# A nanobody against UPF0122 protein GX864_03605

The target is UPF0122 protein GX864_03605 from the Terrabacteria group, possibly just one domain of it: MEEIILLNELYDYYGELLTEKQRFYFEKYYFENLTMQEIAEIESVSKNAVSKQLDTIVKKLKDYEDKLKLKNKKENIRKIINKLDQEVQEEIEKHL

The starting binder is a nanobody of 122 residues: QVQLAESGGGLVQAGGSLRLSCAASGRTESLYTMGWFRQAPGKERDFVAGISLVYGDTYYADSVKGRFTITRDNYKNTLYLQMDSLKPEDTAVYYCKGVERDSVTGRFTIVWGQGTLVTVSS

Here is the predicted structure of the unmutated complex.
Amino acid sequence: MEEIILLNELYDYYGELLTEKQRFYFEKYYFENLTMQEIAEIESVSKNAVSKQLDTIVKKLKDYEDKLKLKNKKENIRKIINKLDQEVQEEIEKHL
Amino acid sequence: QVQLAESGGGLVQAGGSLRLSCAASGRTESLYTMGWFRQAPGKERDFVAGISLVYGDTYYADSVKGRFTITRDNYKNTLYLQMDSLKPEDTAVYYCKGVERDSVTGRFTIVWGQGTLVTVSS
């Protein structure tokens, strides 16, 4: 449950850094709820190949966050600005 | 619509080679991926090899890696499976599979050939 929320968030930050093929796999599995077998049938690959590709994509997204920390930085900034006036918070949020 | 016609099956001794062909006809521009599958008596249909027609990537089942090679002739719209170092365990009906993508809806449709029998004797 929390893993799916995390991956969706990381995909929002880093999905454009994936190849078109990697985005296709991720979106079919996580957004459109196709099974690995259904994806394997479309891609003409084994189910194991789909599983390995999805694992690679997940590792890539997490590695991007480990190195770039955009999610972590945004969360820390939101904690700091929480004490500010609502209008100021909203203005800063536009740039995050 | 796409039609698929396999050929090249037959009887061969263990250690031998065969080359299967799959001629695609009709609206072949809609093809997204193609592949070879096989079904031995009493078993489920198994993936053998596949190819992305968009990206050119090829994929193989572990049981055939290093022995089988999938290729495509773009001019003839023909998919090939070169099968070397054949084993009795490779005995099966081999099916050509195509996956079409509708350019308007984006939906995928699977098309199968009728199959070609490969028998590998010991």

The site joins helical target residues Glu20, Lys21, Phe24, Lys28 and Ala40 through Glu43 to a loop of Ser44, Val45 and Ser46. The nanobody meets it with all three CDR loops and framework Phe47. Numbering runs sequentially along each chain and follows no antibody scheme.

Every structure and every change in binding described here comes from computation, not from experiment. Each variant is made by mutating the incumbent, the best binder so far, and is compared with it.

## The helix end at target Glu41 to Glu43

The first mutation is Y32W in CDR1, where the tyrosine lies against target Ile42 and Glu43 and hydrogen-bonds to Glu43. The modelled interface improves, and this variant becomes the incumbent. Tryptophan keeps the hydrogen bond and the Ile42 contact while reaching target Phe24. Its larger ring probably covers more hydrophobic surface while still offering a hydrogen-bond donor.

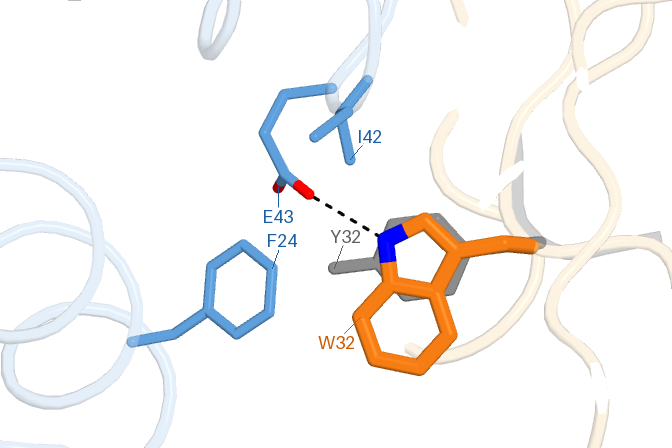
Y32W beside target Phe24, Ile42 and Glu43, with the old side chain gray, the new one orange and target residues blue. Dashes in these pictures mark polar contacts in a single prediction; the discussion ignores those that don't recur across predictions.

K97Q alters the CDR3 lysine that hydrogen-bonds to the backbone of target Glu41. Predicted affinity decreases sharply, so lysine stays. The variant cannot be placed reliably on the target. Glutamine is shorter and neutral, and may lack the reach or charge that suits an acidic helix end.

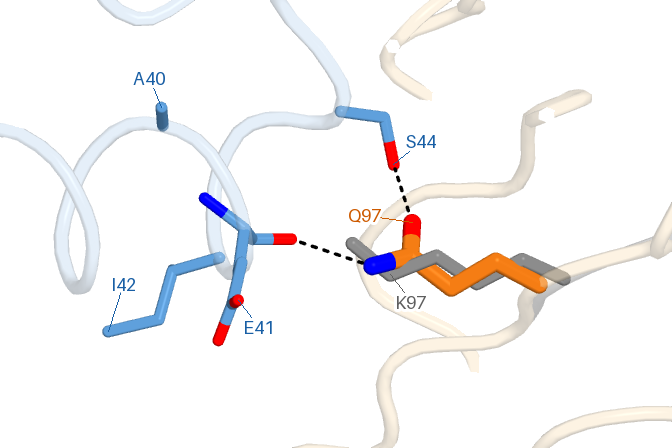
K97Q with target Ala40, Glu41, Ile42 and Ser44.

## CDR2 and the surface around target Lys21

The next variant combines I51R, Y55D and Y59R in CDR2 with I110L in CDR3. Binder Ile51 grazes target Ser44, and binder Ile110 grazes target Glu41. Binder Tyr55 rests on target Lys21, while binder Tyr59 hydrogen-bonds to that lysine and touches target Val45. The set is computed to be very unfavorable and is dropped, with no dependable binding geometry. Arginine near Lys21 could be repelled, but no single mutation can be blamed.

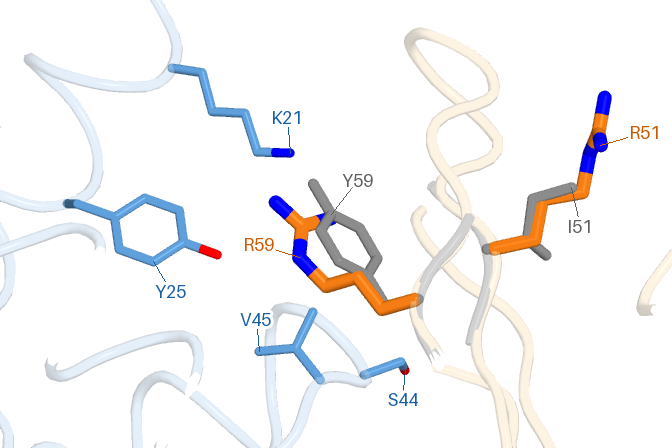
Y59R and I51R, overlaid on the incumbent's pose, with target Lys21, Tyr25, Ser44 and Val45.

Y55P replaces only the CDR2 ring that rests on target Lys21. The modelled interaction gets weaker, and tyrosine is retained. The variant's position on the target is uncertain. Proline may give up useful reach, and it could also distort the loop by restricting the backbone.

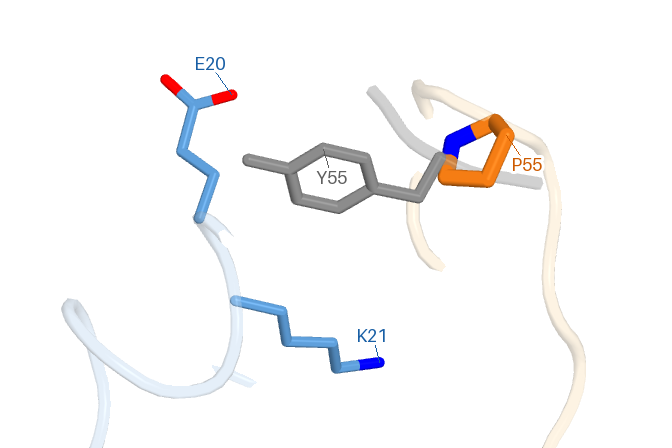
Y55P near target Glu20 and Lys21.

Another variant joins the reversion W32Y to V99A, F108Y and I110V in CDR3. In the incumbent, Trp32 and Phe108 both touch target Phe24 and Ile42, with Trp32 also hydrogen-bonded to target Glu43. Binder Val99 meets target Ile42, and binder Ile110 skims target Glu41. The combination is inferior by the score and is set aside.

Binder Tyr32 loses target Phe24, Ala99 keeps Ile42, Tyr108 adds Lys28, and Val110 settles against Glu41. Binder Phe37 and Lys97 also pack against that glutamate, and the backbone of binder Met34 bonds to target Ser44. However, target Lys21 loses both its contact with binder Tyr55 and its salt bridge with binder Asp57. Those losses and the smaller ring at 32 plausibly outweigh the gains.

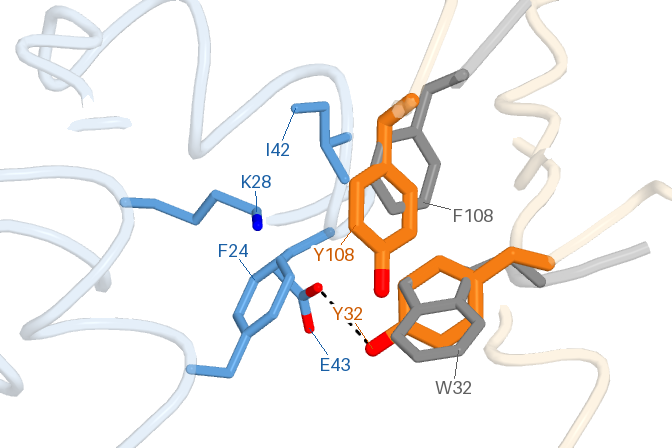
F108Y and W32Y with target Phe24, Lys28, Ile42 and Glu43.

Y59S shortens the CDR2 residue that hydrogen-bonds to target Lys21 and leans on target Val45. Predicted affinity increases, making this the new incumbent. Serine keeps the Val45 contact but loses the hydrogen bond, and binder Tyr55 now also touches target Glu20. Removing bulk may let CDR2 settle more comfortably, although the contacts alone do not establish why.

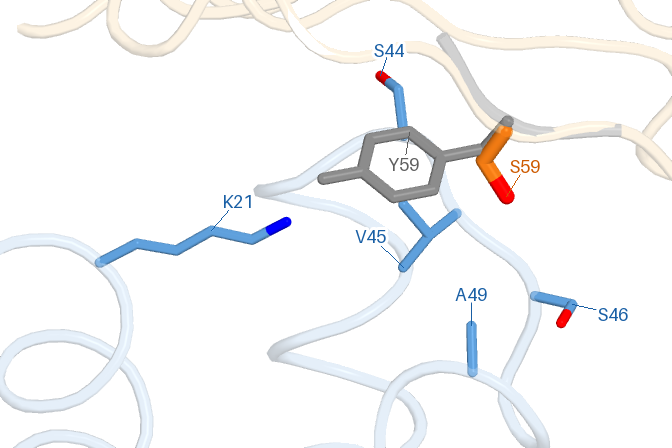
Y59S with target Lys21, Ser44, Val45, Ser46 and Ala49.

T33S, D57S, S59Y and V99L then arrive together. Binder Thr33 in CDR1 hydrogen-bonds to target Ser44 and the Ile42 backbone, and touches target Glu43. Binder Asp57 forms the salt bridge to target Lys21, while binder Ser59 and Val99 meet target Val45 and Ile42, respectively. The modelled interface deteriorates badly, and the incumbent stands. No trustworthy complex emerges. Losing the charge pair and adding bulk at 59 and 99 are all possible causes.

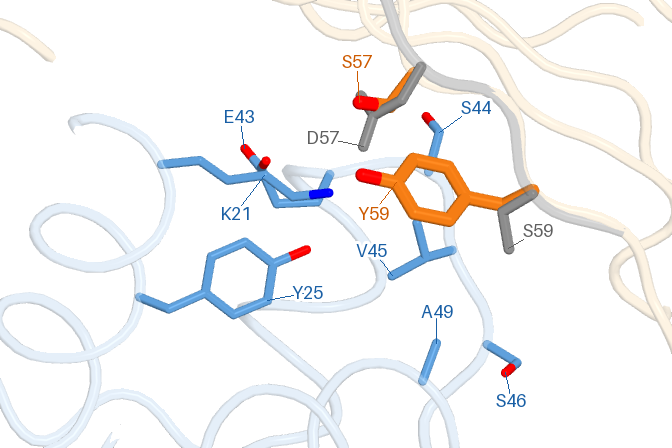
S59Y and D57S, overlaid on the incumbent's pose, with target Lys21, Tyr25, Glu43, Ser44, Val45, Ser46 and Ala49.

## CDR1 and CDR3 along target Phe24, Ile42 and Ser44

M34Y changes a CDR1 methionine that makes only glancing contact with target Ser44. It is computed to be strongly unfavorable and is not kept. Tyrosine touches Ser44 just as lightly, so the contacts do not explain the result. This position usually points into a nanobody's core, where a rigid ring might disturb the loop's support.

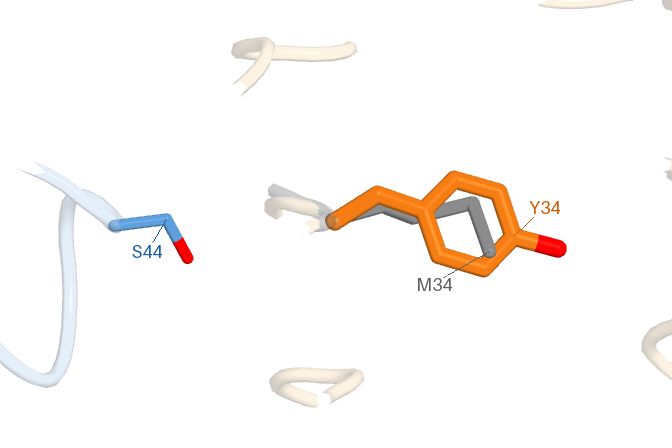
M34Y near target Ser44.

F108Q puts an amide in place of the CDR3 ring that lies against target Phe24 and Ile42. The modelled interaction gets much weaker, so phenylalanine remains. The variant has no well-defined docking position. A flexible, polar side chain is probably a poor cover for this hydrophobic patch.

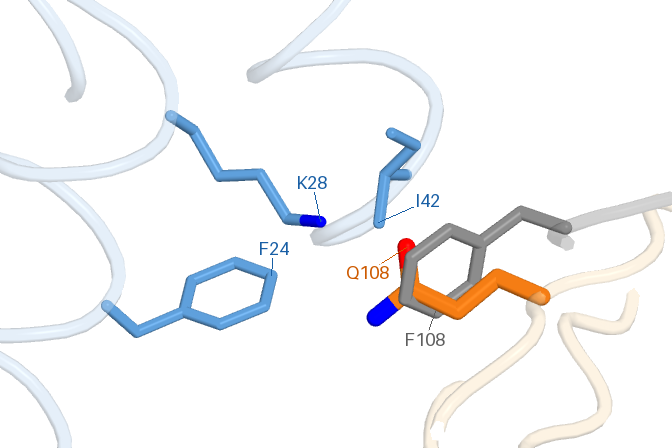
F108Q with target Phe24, Lys28 and Ile42.

W32I, G50Y, K97H and F108Y span all three CDRs. Binder Trp32 touches target Phe24 and bonds to Glu43, and binder Gly50 brushes target Ser44. Binder Lys97 bonds to the target Glu41 backbone, and binder Phe108 covers target Phe24 and Ile42. This variant is far inferior by the score and is discarded, its placement unresolved. Isoleucine cannot make the side-chain hydrogen bond, histidine is shorter than lysine, and a ring at 50 may crowd the interface, but these effects cannot be separated.

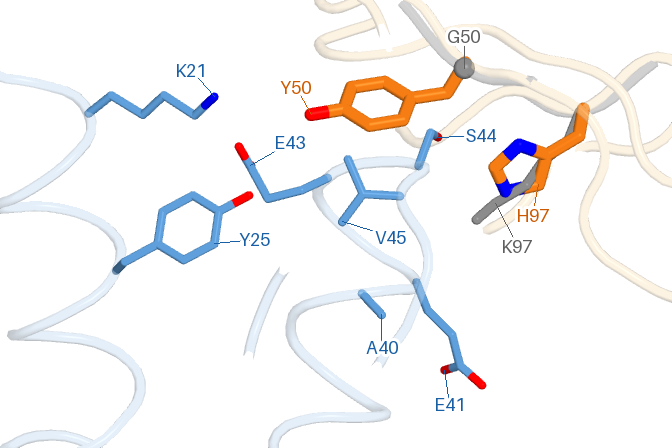
K97H and G50Y, overlaid on the incumbent's pose, with target Lys21, Tyr25, Ala40, Glu41, Glu43, Ser44 and Val45.

K97W exchanges the lysine bonded to the target Glu41 backbone for a large aromatic residue. Predicted affinity decreases steeply, and the incumbent is unchanged. Again no credible arrangement is found. Glutamine and tryptophan can both donate hydrogen bonds, so their results suggest that lysine's charge or slender reach matters here.

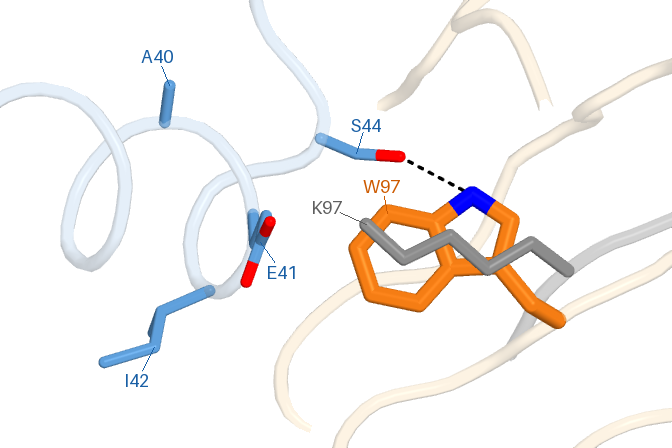
K97W with target Ala40, Glu41, Ile42 and Ser44.

## CDR2 at target Glu20 and Lys21

Y55L acts on the tyrosine that now lies across target Glu20 and Lys21. The modelled interface deteriorates, and the mutation is left behind. Leucine retains only a faint contact with Lys21. Like proline, it is shorter than tyrosine and nonpolar, which probably suits this charged surface poorly.

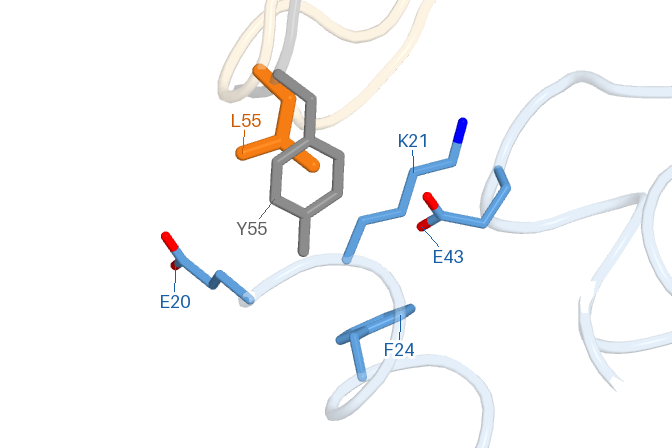
Y55L with target Glu20, Lys21, Phe24 and Glu43.

## CDR3 and target Ile42

V99Y enlarges the CDR3 valine that sits against target Ile42. The change is computed to be highly unfavorable, so valine stays. The model cannot seat this variant with confidence, and a likely reason is too little room for a ring.

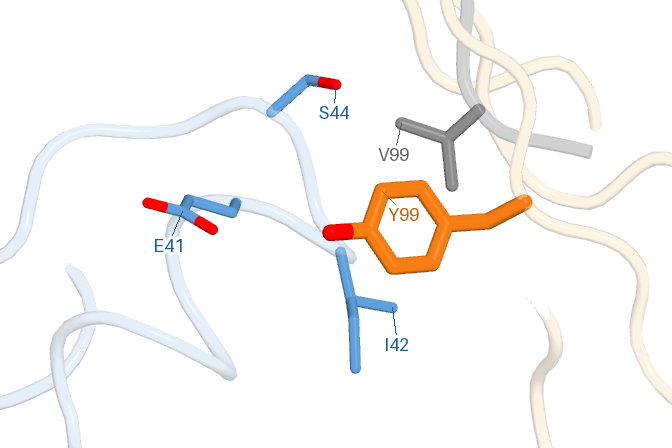
V99Y with target Glu41, Ile42 and Ser44.

F108I swaps the ring touching target Phe24 and Ile42 for a branched aliphatic side chain. The modelled interaction becomes far weaker, and the swap is rejected. Isoleucine holds Ile42 but loses Phe24. Elsewhere, binder Tyr55 trades its packing against target Glu20 and Lys21 for a hydrogen bond to Glu20. Taken with F108Q, this suggests that hydrophobicity alone is insufficient, and that the ring's breadth is needed to span the patch.

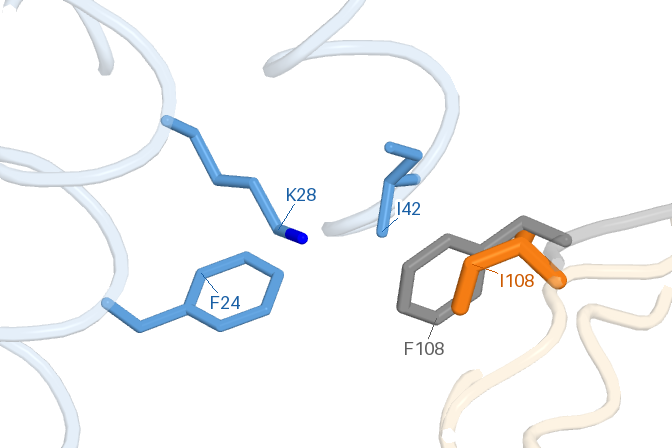
F108I with target Phe24, Lys28 and Ile42.

V99L, now on its own, lengthens the side chain facing target Ile42 by one carbon. The modelled interface deteriorates severely, and the incumbent holds. No convincing complex is predicted. Since leucine is as nonpolar as valine, its size or shape is the probable problem, consistent with the tyrosine result.

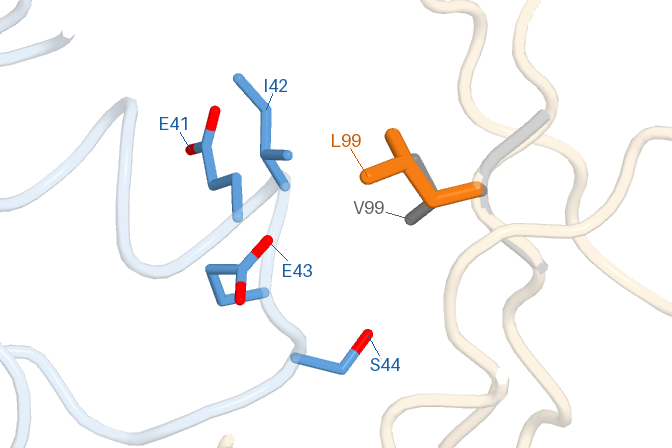
V99L, overlaid on the incumbent's pose, with target Glu41, Ile42, Glu43 and Ser44.

V104S changes a CDR3 residue that has no persistent contact with the target. Predicted affinity is essentially unchanged, and the incumbent keeps its valine. Serine makes no lasting contact either, so the position probably faces solvent.

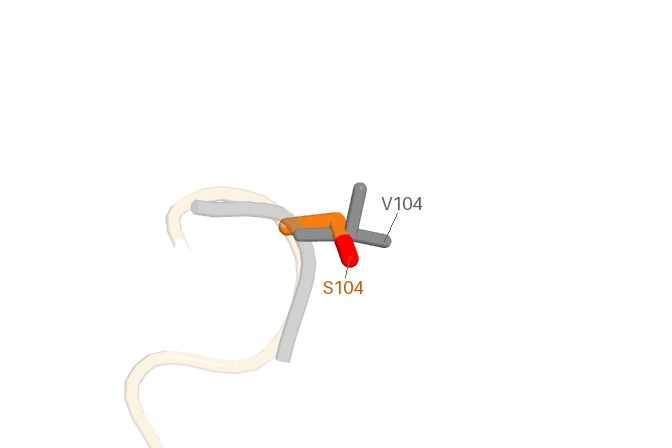
V104S, with no target residue close enough to be drawn.

## The site as a whole

The next variant carries T33S, M34Q, Y55R and V99A. Binder Thr33 bonds to target Ser44 and the Ile42 backbone while touching Glu43, and binder Met34 skims target Ser44. Binder Tyr55 rests on target Glu20 and Lys21, and binder Val99 on target Ile42. The variant is superior by the score and becomes the incumbent, carrying all four mutations forward.

Binder Ser33, Gln34 and Ala99 preserve their predecessors' contacts. Binder Arg55 forms salt bridges with target Glu20 and Glu43 while still lying along Lys21. Binder Lys97 gains a hydrogen bond to target Ser44, and both it and binder Ile110 now press against target Glu41. Arginine's long, positive side chain suits the glutamates, and smaller residues at 33 and 99 may permit a closer approach. None of the four is tested alone, so the credit belongs to the set.

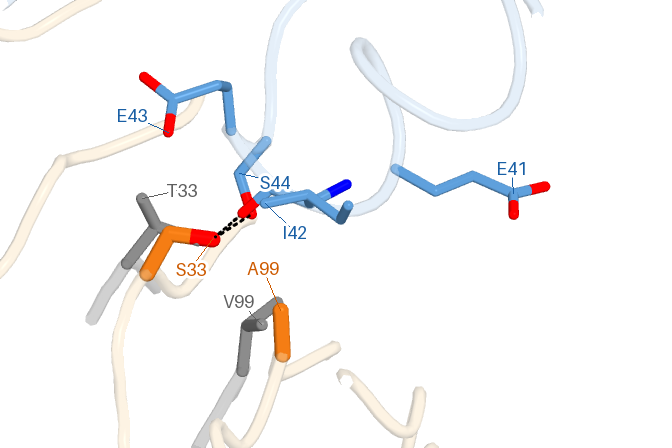
T33S and V99A with target Glu41, Ile42, Glu43 and Ser44.

W32G, I51V, S59H and F108Y are applied to this incumbent. Binder Trp32 and Phe108 share target Phe24 and Ile42, with Trp32 also bonded to target Glu43. Binder Ile51 lightly meets target Ser44, and binder Ser59 touches target Val45. Predicted affinity decreases greatly, and the set is not adopted. Its binding mode remains undetermined. Removing the entire tryptophan side chain is a plausible cause, though the other mutations may contribute.

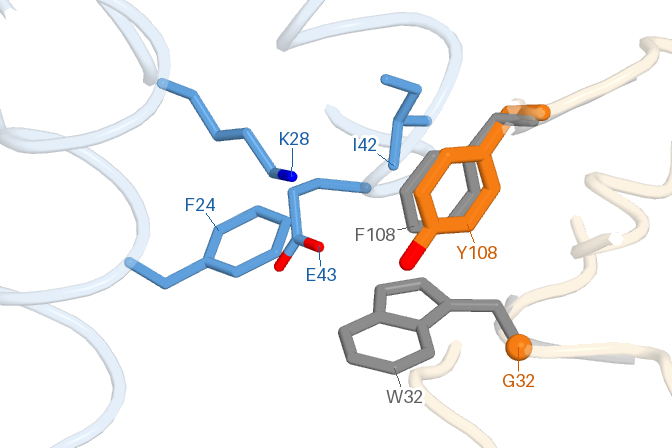
F108Y and W32G with target Phe24, Lys28, Ile42 and Glu43.

## What the predictions favor

The best design carries Y32W, T33S, M34Q, Y55R, Y59S and V99A. It is computed to be far superior to the start, and its predicted interface is moderately confident.

Its sequence is: QVQLAESGGGLVQAGGSLRLSCAASGRTESLWSQGWFRQAPGKERDFVAGISLVRGDTSYADSVKGRFTITRDNYKNTLYLQMDSLKPEDTAVYYCKGAERDSVTGRFTIVWGQGTLVTVSS

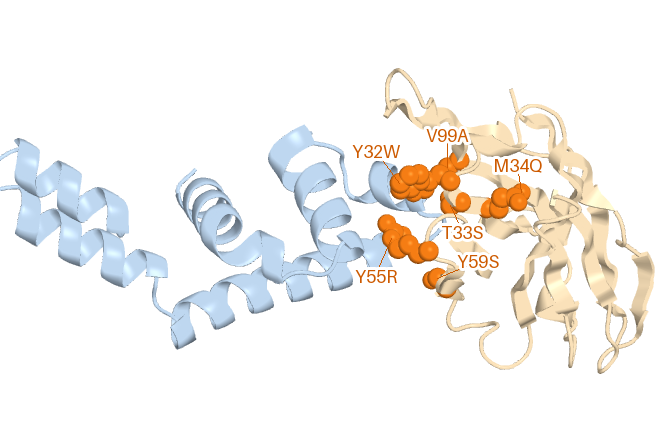
The whole final complex, with the target pale blue, the binder pale orange and side chains that differ from the start as orange spheres.

The predictions favor broad aromatic cover for target Phe24 and Ile42, supplied by binder Trp32 and Phe108. Beside them, binder position 99 appears to need a small side chain, valine or alanine. At the helix end, a small hydroxyl residue at binder position 33 bonds to the target Ile42 backbone and Ser44, while binder Lys97 engages the target Glu41 backbone and Ser44.

Around this center, the favored design matches charges: binder Asp57 pairs with target Lys21, and binder Arg55 with target Glu20 and Glu43, though neither residue's contribution is isolated. Along the target loop, binder Phe47 covers Ser44 through Ser46, and serine is preferred to tyrosine at binder position 59, next to target Val45.

The computed results argue against replacing binder Lys97, removing the ring at 108, enlarging 99, placing tyrosine at 34, or putting shorter nonpolar residues at 55.